# Design review: a minibinder for a DUF806 family protein

A tyrosine, the only aromatic residue in this site on a DUF806 family protein, sits on a face of strands bordered by loops. Around it lie aliphatic side chains mixed with polar and charged ones.

Target sequence: MTPAAKIVGLLCSNADQLVGLKADNICAYKIDNENVDDQDVILVVSEDSAGEQEYGNDDVISILRRITIQFYYPLNYKGDMALTEKAVKAFLLARNIRCYVDAGHIMSPDSQNIIQTLKFNYREREE

Starting minibinder, 65 residues: GPRRISVAEALERIRARLEEEGLSPSSARRRVRFAFANELADALAADPSVRIDEETVREIWRRLQ

Predicted starting complex, target first:
Amino acid sequence: MTPAAKIVGLLCSNADQLVGLKADNICAYKIDNENVDDQDVILVVSEDSAGEQEYGNDDVISILRRITIQFYYPLNYKGDMALTEKAVKAFLLARNIRCYVDAGHIMSPDSQNIIQTLKFNYREREE
Amino acid sequence: GPRRISVAEALERIRARLEEEGLSPSSARRRVRFAFANELADALAADPSVRIDEETVREIWRRLQ
Repeated sequence: MTPAAKIVGLLCSNADQLVGLKADNICAYKIDNENVDDQDVILVVSEDSAGEQEYGNDDVISILRRITIQFYYPLNYKGDMALTEKAVKAFLLARNIRCYVDAGHIMSPDSQNIIQTLKFNYREREE
Repeated sequence: GPRRISVAEALERIRARLEEEGLSPSSARRRVRFAFANELADALAADPSVRIDEETVREIWRRLQ
């Protein structure tokens, strides 16, 4: 299972406890779900280059995985962006998936759609 | 002085190329928006003093072309 698929799976399976999210609006790599509600925030999870590998007794024992979650807000969004983003960060942190970049809310250069970009890392052990 | 393209012009060129590759207009625009936001996030991670001003936006668009 790819890192992006893992993160999407975790978020989708727990969307009901994540304020402001719909499972149908959480996507891997691109917005590709026919059931996406474009009146709500859409999350797109993608992968960044892996970080350092750790070795024990001549074998790779873990890999630093890096992923990006981008929140695409609809025009005239009425929800609480900060609350939803905090909930996602706290949920992932409880699973040792740590936010190391919080880019802030950026208005798209060609529309009033706001995008927030968060970057996370975690260690994945080889078993 | 040297010719510079505007952010809007750069966006249009990238969007048009994506449409020629088969994306719908709305999908092409969204792909560009996501790519831009990610490049800015990477720039902020590398240098937290980066400011979102016209010069920074142009530099990011230049890198995406």

All structures and binding outcomes here are computational estimates, and none has been measured.

The starting binder lays helix 2 across the site. Its R30 and F34 meet target I31 and Y72, while its R33 hydrogen-bonds to that tyrosine and forms a salt bridge with target D110. Further along, binder A37 and A41 rest on target I115 and T117, and binder N38 and D42 both engage target K119. Swaps always refer to the binder, and each candidate is made from, and compared with, the best design so far.

## 1. N38G

With N38G, computed binding goes down sharply. The asparagine hydrogen-bonds to target K119, whereas the glycine candidate has no reliable pose. Glycine removes the amide and favors a helix less, and either could contribute. The starting design stays.

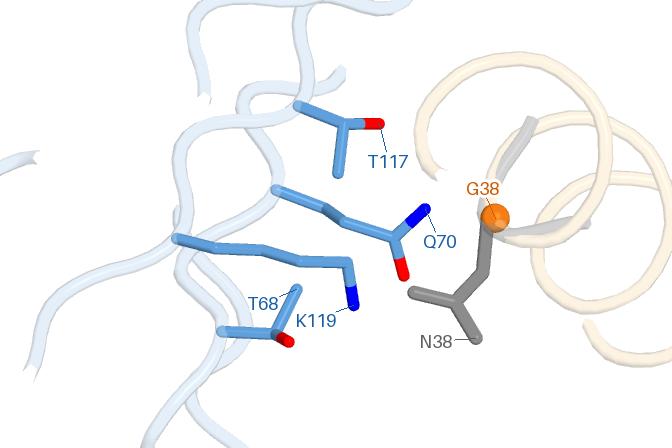
N38G laid onto the earlier pose, with the old side chain in gray, the new residue in orange and target T68, Q70, T117 and K119 in blue. Only one of the repeated predictions is pictured each time, with dashes for its possible hydrogen bonds; the text counts only contacts that most of the models share.

## 2. L11M/F34R/L40H

L11M/F34R/L40H is predicted to be severely damaging and is dropped. Binder L11 and L40 originally touch target P109 and I106, and binder F34 covers target I31, V44, Q70 and Y72. No dependable pose remains. Burying arginine in that largely nonpolar patch is a plausible cause, though the swaps cannot be separated.

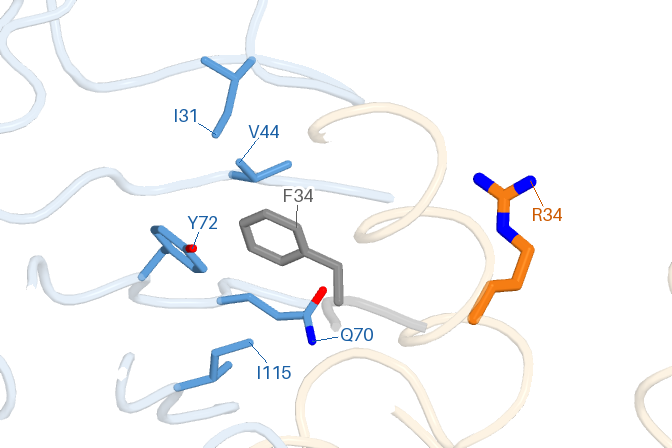
F34R overlaid on the earlier pose, among target I31, V44, Q70, Y72 and I115.

## 3. L40F

The modelled interaction gets much weaker with L40F. Leucine lies against target I106, and with phenylalanine the binder cannot be placed with confidence. Both are hydrophobic, so the ring's size or rigid shape may be the difficulty. Leucine is kept.

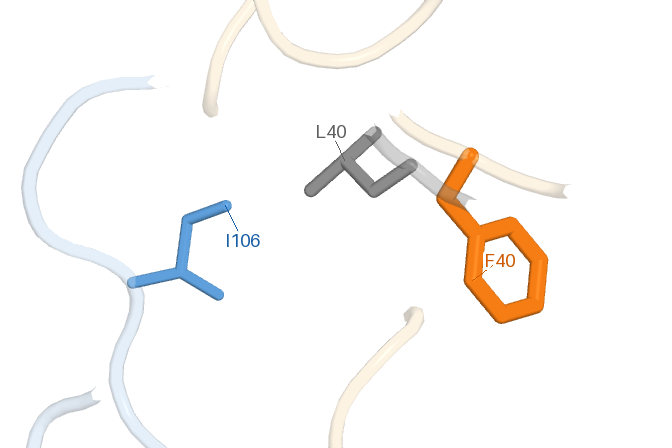
L40F on the earlier pose, beside target I106.

## 4. L11H/R33N

L11H/R33N is predicted to impair binding greatly and is set aside. Binder L11 touches target P109, while binder R33 reaches target Y72, S108 and D110. The candidate has no convincing pose. Asparagine lacks arginine's reach and its charge for the aspartate, but the histidine may share the blame.

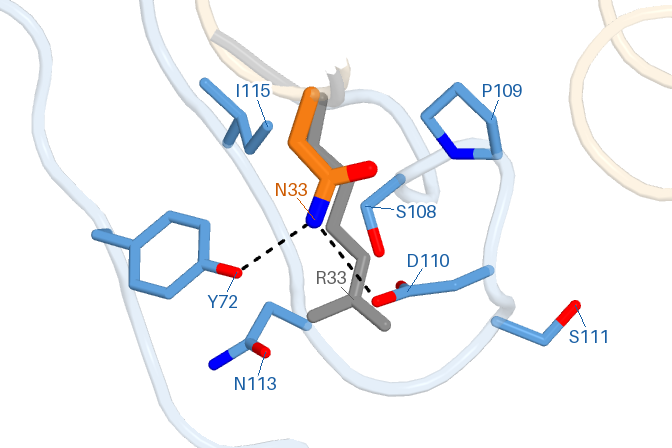
R33N with target Y72 and loop residues including S108, P109 and D110.

## 5. L44G

Computed binding goes up with L44G, which becomes the best design so far. Leucine touches target A103, whereas glycine makes no lasting contact. Binder F36 gains target I106, and binder R31 approaches the like-charged target K30. Binder L11 and A45 let go of target P109 and V101. Removing the leucine may let the helix settle differently, but the contacts do not clearly explain the gain.

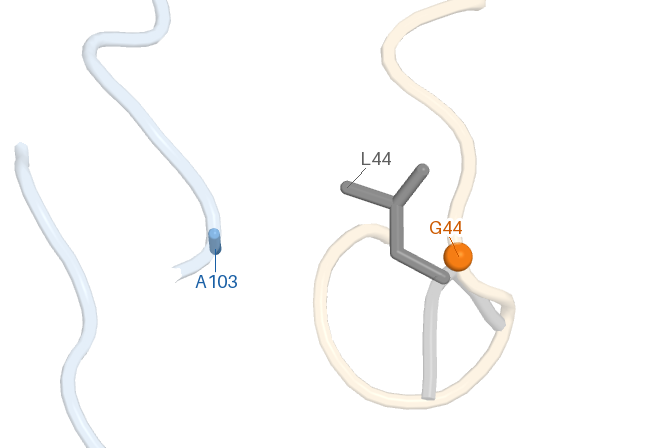
L44G opposite target A103.

## 6. A37M/E54Q

A37M/E54Q is predicted to be tolerated, leaving binding about the same. Methionine keeps alanine's contact with target I115 and extends to I106. Glutamine hydrogen-bonds to the backbone of target M107, where glutamate has no steady contact. Among other rearrangements, binder R30 stops touching target Y72 and binder R33 loses its hydrogen bond to it, which may offset the gains. The pair is not carried forward.

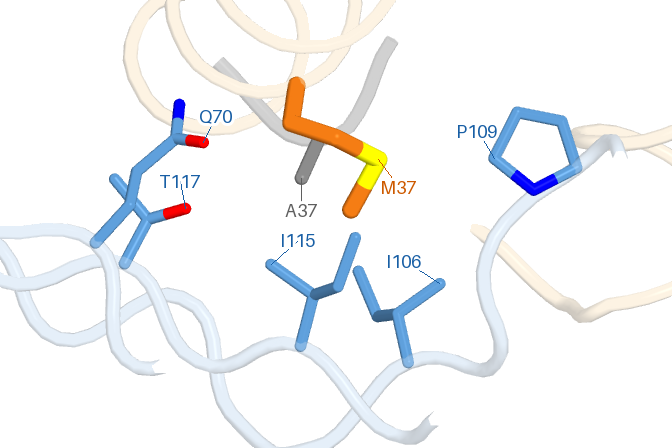
A37M among target Q70, I106, P109, I115 and T117.

## 7. F36E/N38Q

F36E/N38Q makes the modelled interaction far weaker and is discarded. Beforehand, binder F36 covers target I106 and P109 and binder N38 bonds to target K119; afterwards the pose is uncertain. Glutamate probably suits that nonpolar loop surface poorly, and the longer glutamine may misplace its amide. Neither effect is isolated.

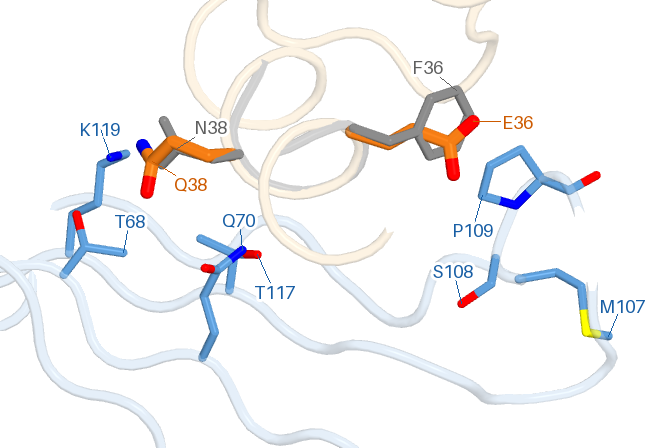
N38Q and F36E superimposed on the earlier pose, with target residues including Q70, P109 and K119.

## 8. F34I/A37Y/N38G

Computed binding falls steeply with F34I/A37Y/N38G, so none is retained. The original residues meet the patch around target Y72, target I115 and target K119, respectively, and the candidate finds no trustworthy pose. N38G is already very damaging alone in candidate 1, so little can be concluded about its companions.

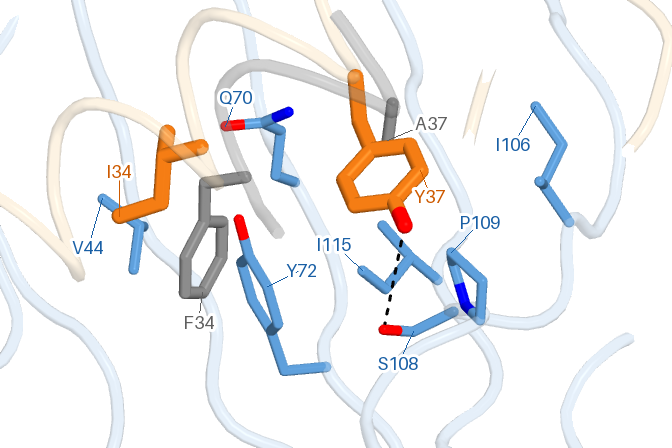
F34I and A37Y with target residues including V44, Y72, I106 and I115.

## 9. N38D

N38D is predicted to be highly damaging. Aspartate might seem a natural partner for target K119, yet the asparagine's hydrogen bond gives way to an unresolved pose. Binder D42 already pairs with that lysine, and another carboxylate may be costly to bury. Together with the glycine result, this suggests a preference for the neutral asparagine, which stays.

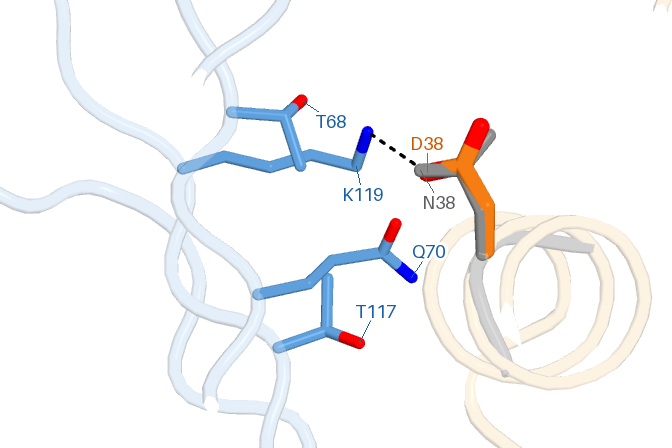
N38D near target T68, Q70, T117 and K119.

## 10. A37M/D42L/E54Q

With A37M/D42L/E54Q, the modelled interaction gets much weaker and the candidate is rejected. No secure pose remains. Since A37M/E54Q is tolerated on the same parent, the loss points to D42L. Leucine cannot replace aspartate's salt bridge to target K119, which is the likely cost.

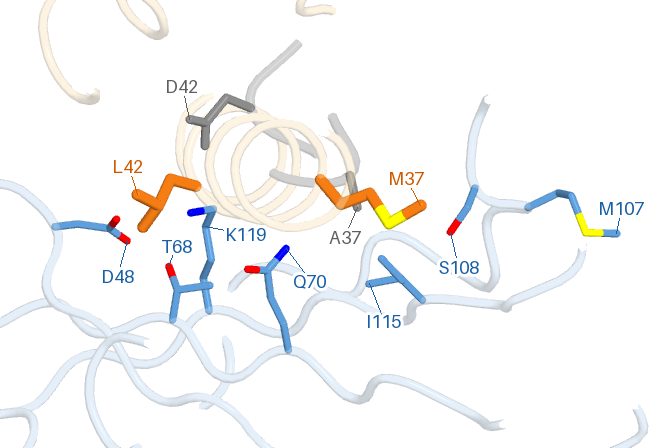
A37M and D42L placed on the earlier pose, with target residues including D48, I115 and K119.

## 11. R30N/A37M/G44K

R30N/A37M/G44K is predicted to be advantageous, and all three swaps are carried forward. Methionine spans target I106 and I115, where alanine reaches only the latter, and lysine restores contact with target A103. Asparagine only grazes target K30 and I31, giving up arginine's packing against target I31 and Y72.

The pose shifts as well. Binder R33 gains target P109 and I115 but loses its packing with S108 and its hydrogen bond to Y72, and binder R17 nears the like-charged target K119. Fuller hydrophobic coverage may drive the gain, though no single swap can be credited.

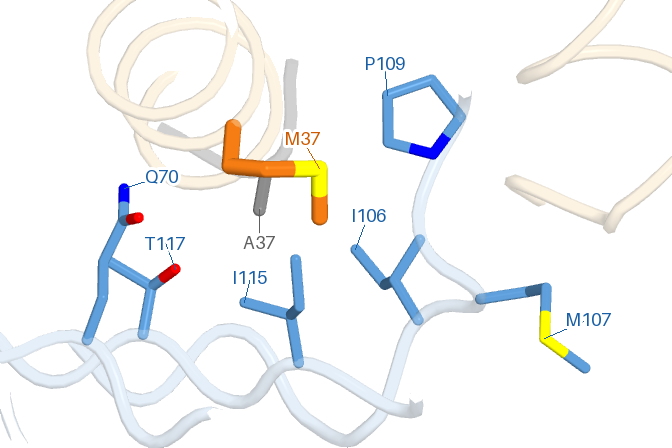
A37M with target Q70, I106, M107, P109, I115 and T117.

## 12. F34N

F34N sends computed binding down. In the current pose, phenylalanine lies on target V44, S46, T68 and Q70. Asparagine keeps the backbone hydrogen bond with target Q70 and adds a bond to Y72, but packs only against Q70. The polar bond apparently does not repay the lost nonpolar coverage, and the swap is dropped.

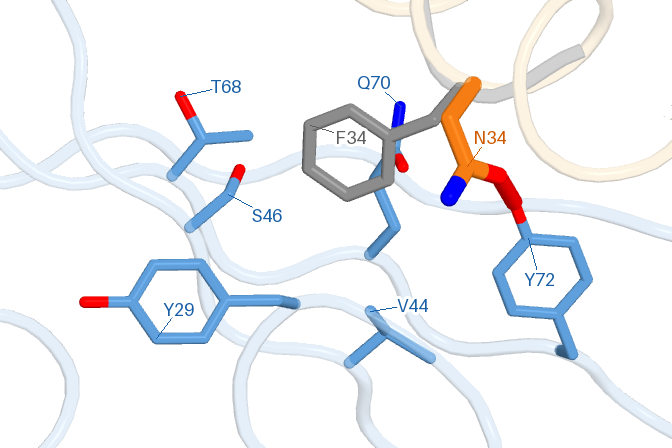
F34N facing target Y29, V44, S46, T68, Q70 and Y72.

## 13. R29K/F34N/A45W

R29K/F34N/A45W is predicted to impair binding heavily and is not kept. Binder R29 forms a salt bridge with target D110, which the shorter lysine hardly reaches. Binder N34 behaves as in candidate 12, and binder R33 loses its packing with target Y72. Tryptophan adds target Y100 to alanine's contact with V101. The lost salt bridge may deepen the F34N penalty, although a cost from tryptophan cannot be excluded.

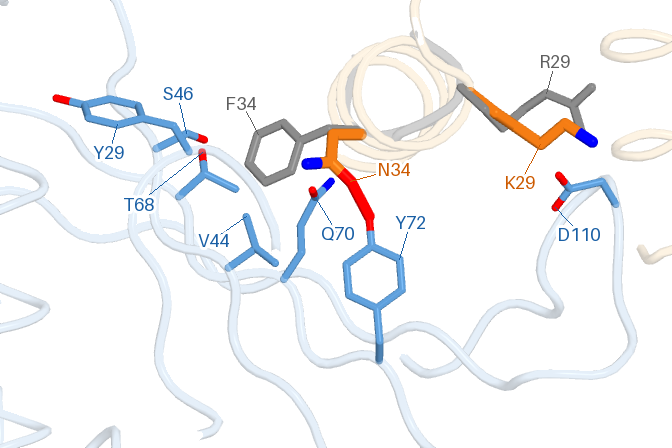
F34N and R29K with target residues including V44, Q70, Y72 and D110.

## 14. N30R/F34L/D53L

The modelled interaction gets weaker with N30R/F34L/D53L, leaving the best design so far unchanged. Arginine regains target I31 and Y72 and forms a salt bridge with target D38. Binder L34 trades target S46 and T68 for I31, Y72 and I115. Binder position 53, in a loop, has no steady target contact either way. These favorable-looking contacts do not account for the decline.

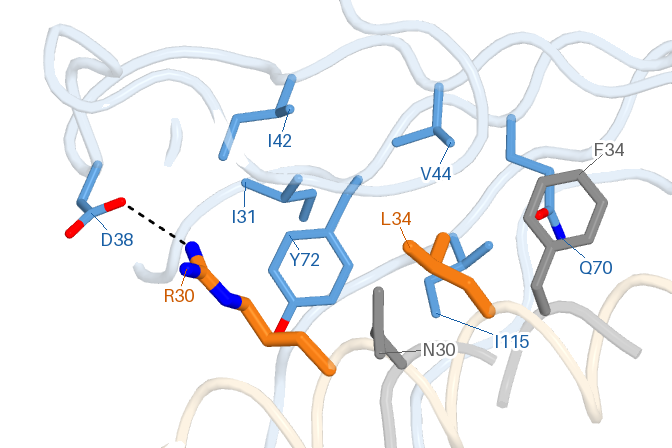
F34L and N30R with target residues including I31, D38, V44 and Y72.

## 15. A41R

A41R brings computed binding far down. Alanine sits directly on target T117, and the arginine candidate has no credible pose. There is probably too little room for a long side chain, and nearby target K119 could repel its charge. Alanine remains.

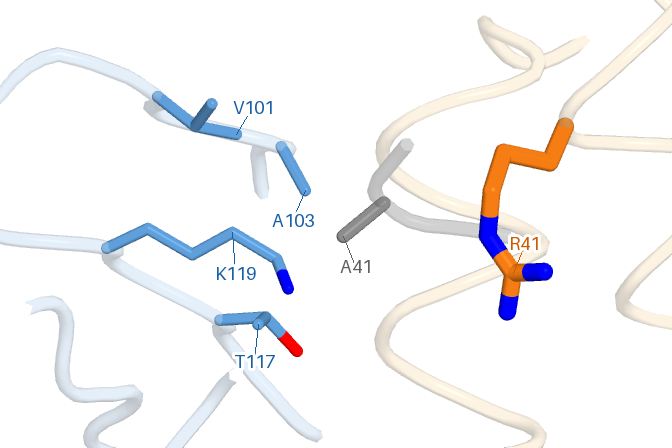
A41R set onto the earlier pose, near target V101, A103, T117 and K119.

## 16. F34L/E54Q

F34L/E54Q is predicted to improve binding and becomes the best design so far. Leucine leaves target S46 and T68 and nestles among I31, V44, Q70, Y72 and I115, preserving the backbone hydrogen bond with Q70. Glutamate only touches target M107, whereas glutamine, whose amide can donate a hydrogen bond, also bonds to its backbone. Binder N30 settles onto target I31 and Y72, while binder R33 gives up some packing.

Both swaps appear in earlier candidates that bring no gain, so the benefit seems to depend on their companions and cannot be assigned to either alone.

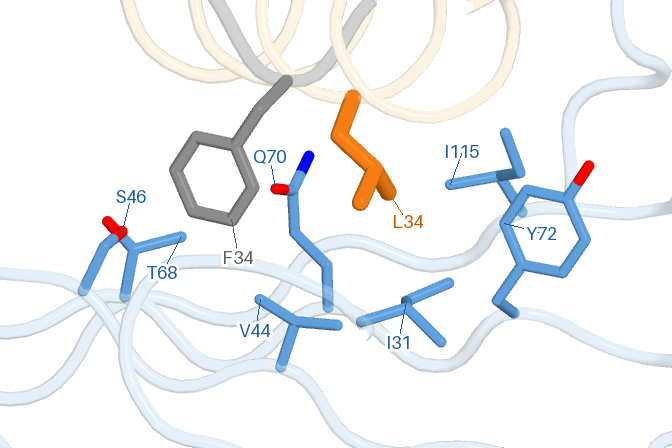
F34L among target I31, V44, S46, T68, Q70, Y72 and I115.

## 17. N30A/A41P

N30A/A41P is predicted to be very damaging and is discarded. Binder N30 touches target I31 and Y72, and binder A41 touches target T117; after the swaps, placement is unreliable. Proline within helix 2 probably distorts the main binding element, though shortening residue 30 may also matter.

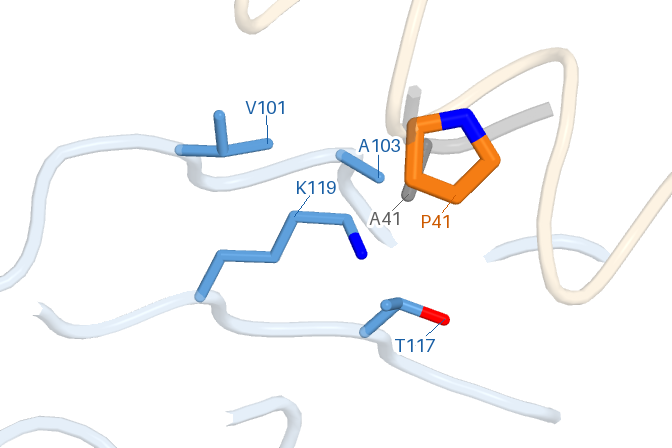
A41P opposite target V101, A103, T117 and K119.

## 18. D42K/V57T

With D42K/V57T, computed binding drops a long way, and neither swap is adopted. Binder D42 pairs with target K119 despite lying near target D48, and binder V57 covers target I106 and P109. The candidate has no well-defined pose. Charge reversal beside the lysine and a hydroxyl on the nonpolar loop surface are both plausible causes.

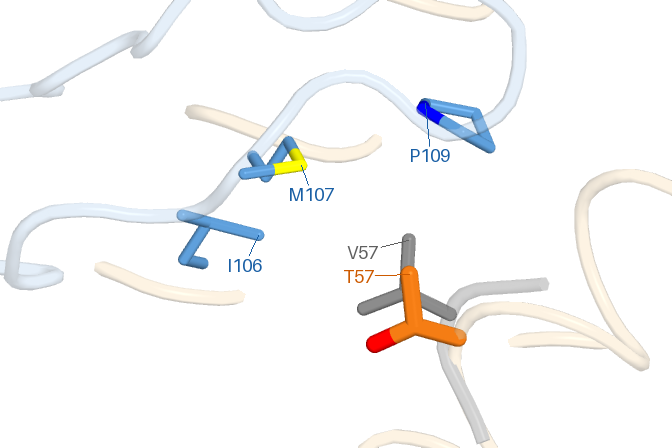
V57T overlaid on the earlier pose, beside target I106, M107 and P109.

## What this target wants

The best design overall is candidate 16. It carries R30N/F34L/A37M/L44K/E54Q relative to the start, with far stronger predicted binding and a confidently modelled interface.

Final sequence: GPRRISVAEALERIRARLEEEGLSPSSARNRVRLAFMNELADAKAADPSVRIDQETVREIWRRLQ

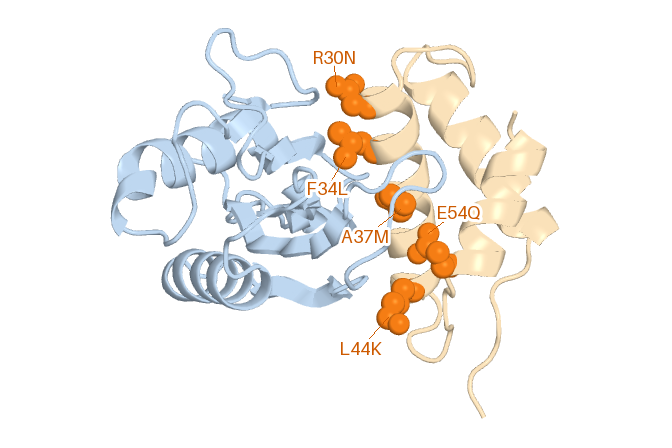
The final complex, with the target in pale blue, the binder in pale orange and side chains that differ from the start as orange spheres.

The predictions favor a helix with a hydrophobic middle: binder L34 in the patch around target V44 and Y72, binder M37 across target I106 and I115, and a small alanine at binder 41 against target T117. Polar residues flank it. At one end, binder R29 and R33 pair with target D110, and R33 also bonds to target Y72 and S108. At the other, neutral N38 and acidic D42 of the binder engage target K119.

From helix 3, binder Q54 offers an amide to the backbone of target M107, while the nonpolar binder V57 and W61 cover the loop around target P109. Binder positions 30 and 44 appear more adaptable.

The clearest things to avoid in the binder are asparagine at 34, glycine or aspartate at 38, phenylalanine at 40, arginine at 41 and loss of the acid at 42. On the weaker evidence of combined swaps, the predictions also disfavor shortening R29 or R33, placing charge at 34 or 36, and putting proline in helix 2.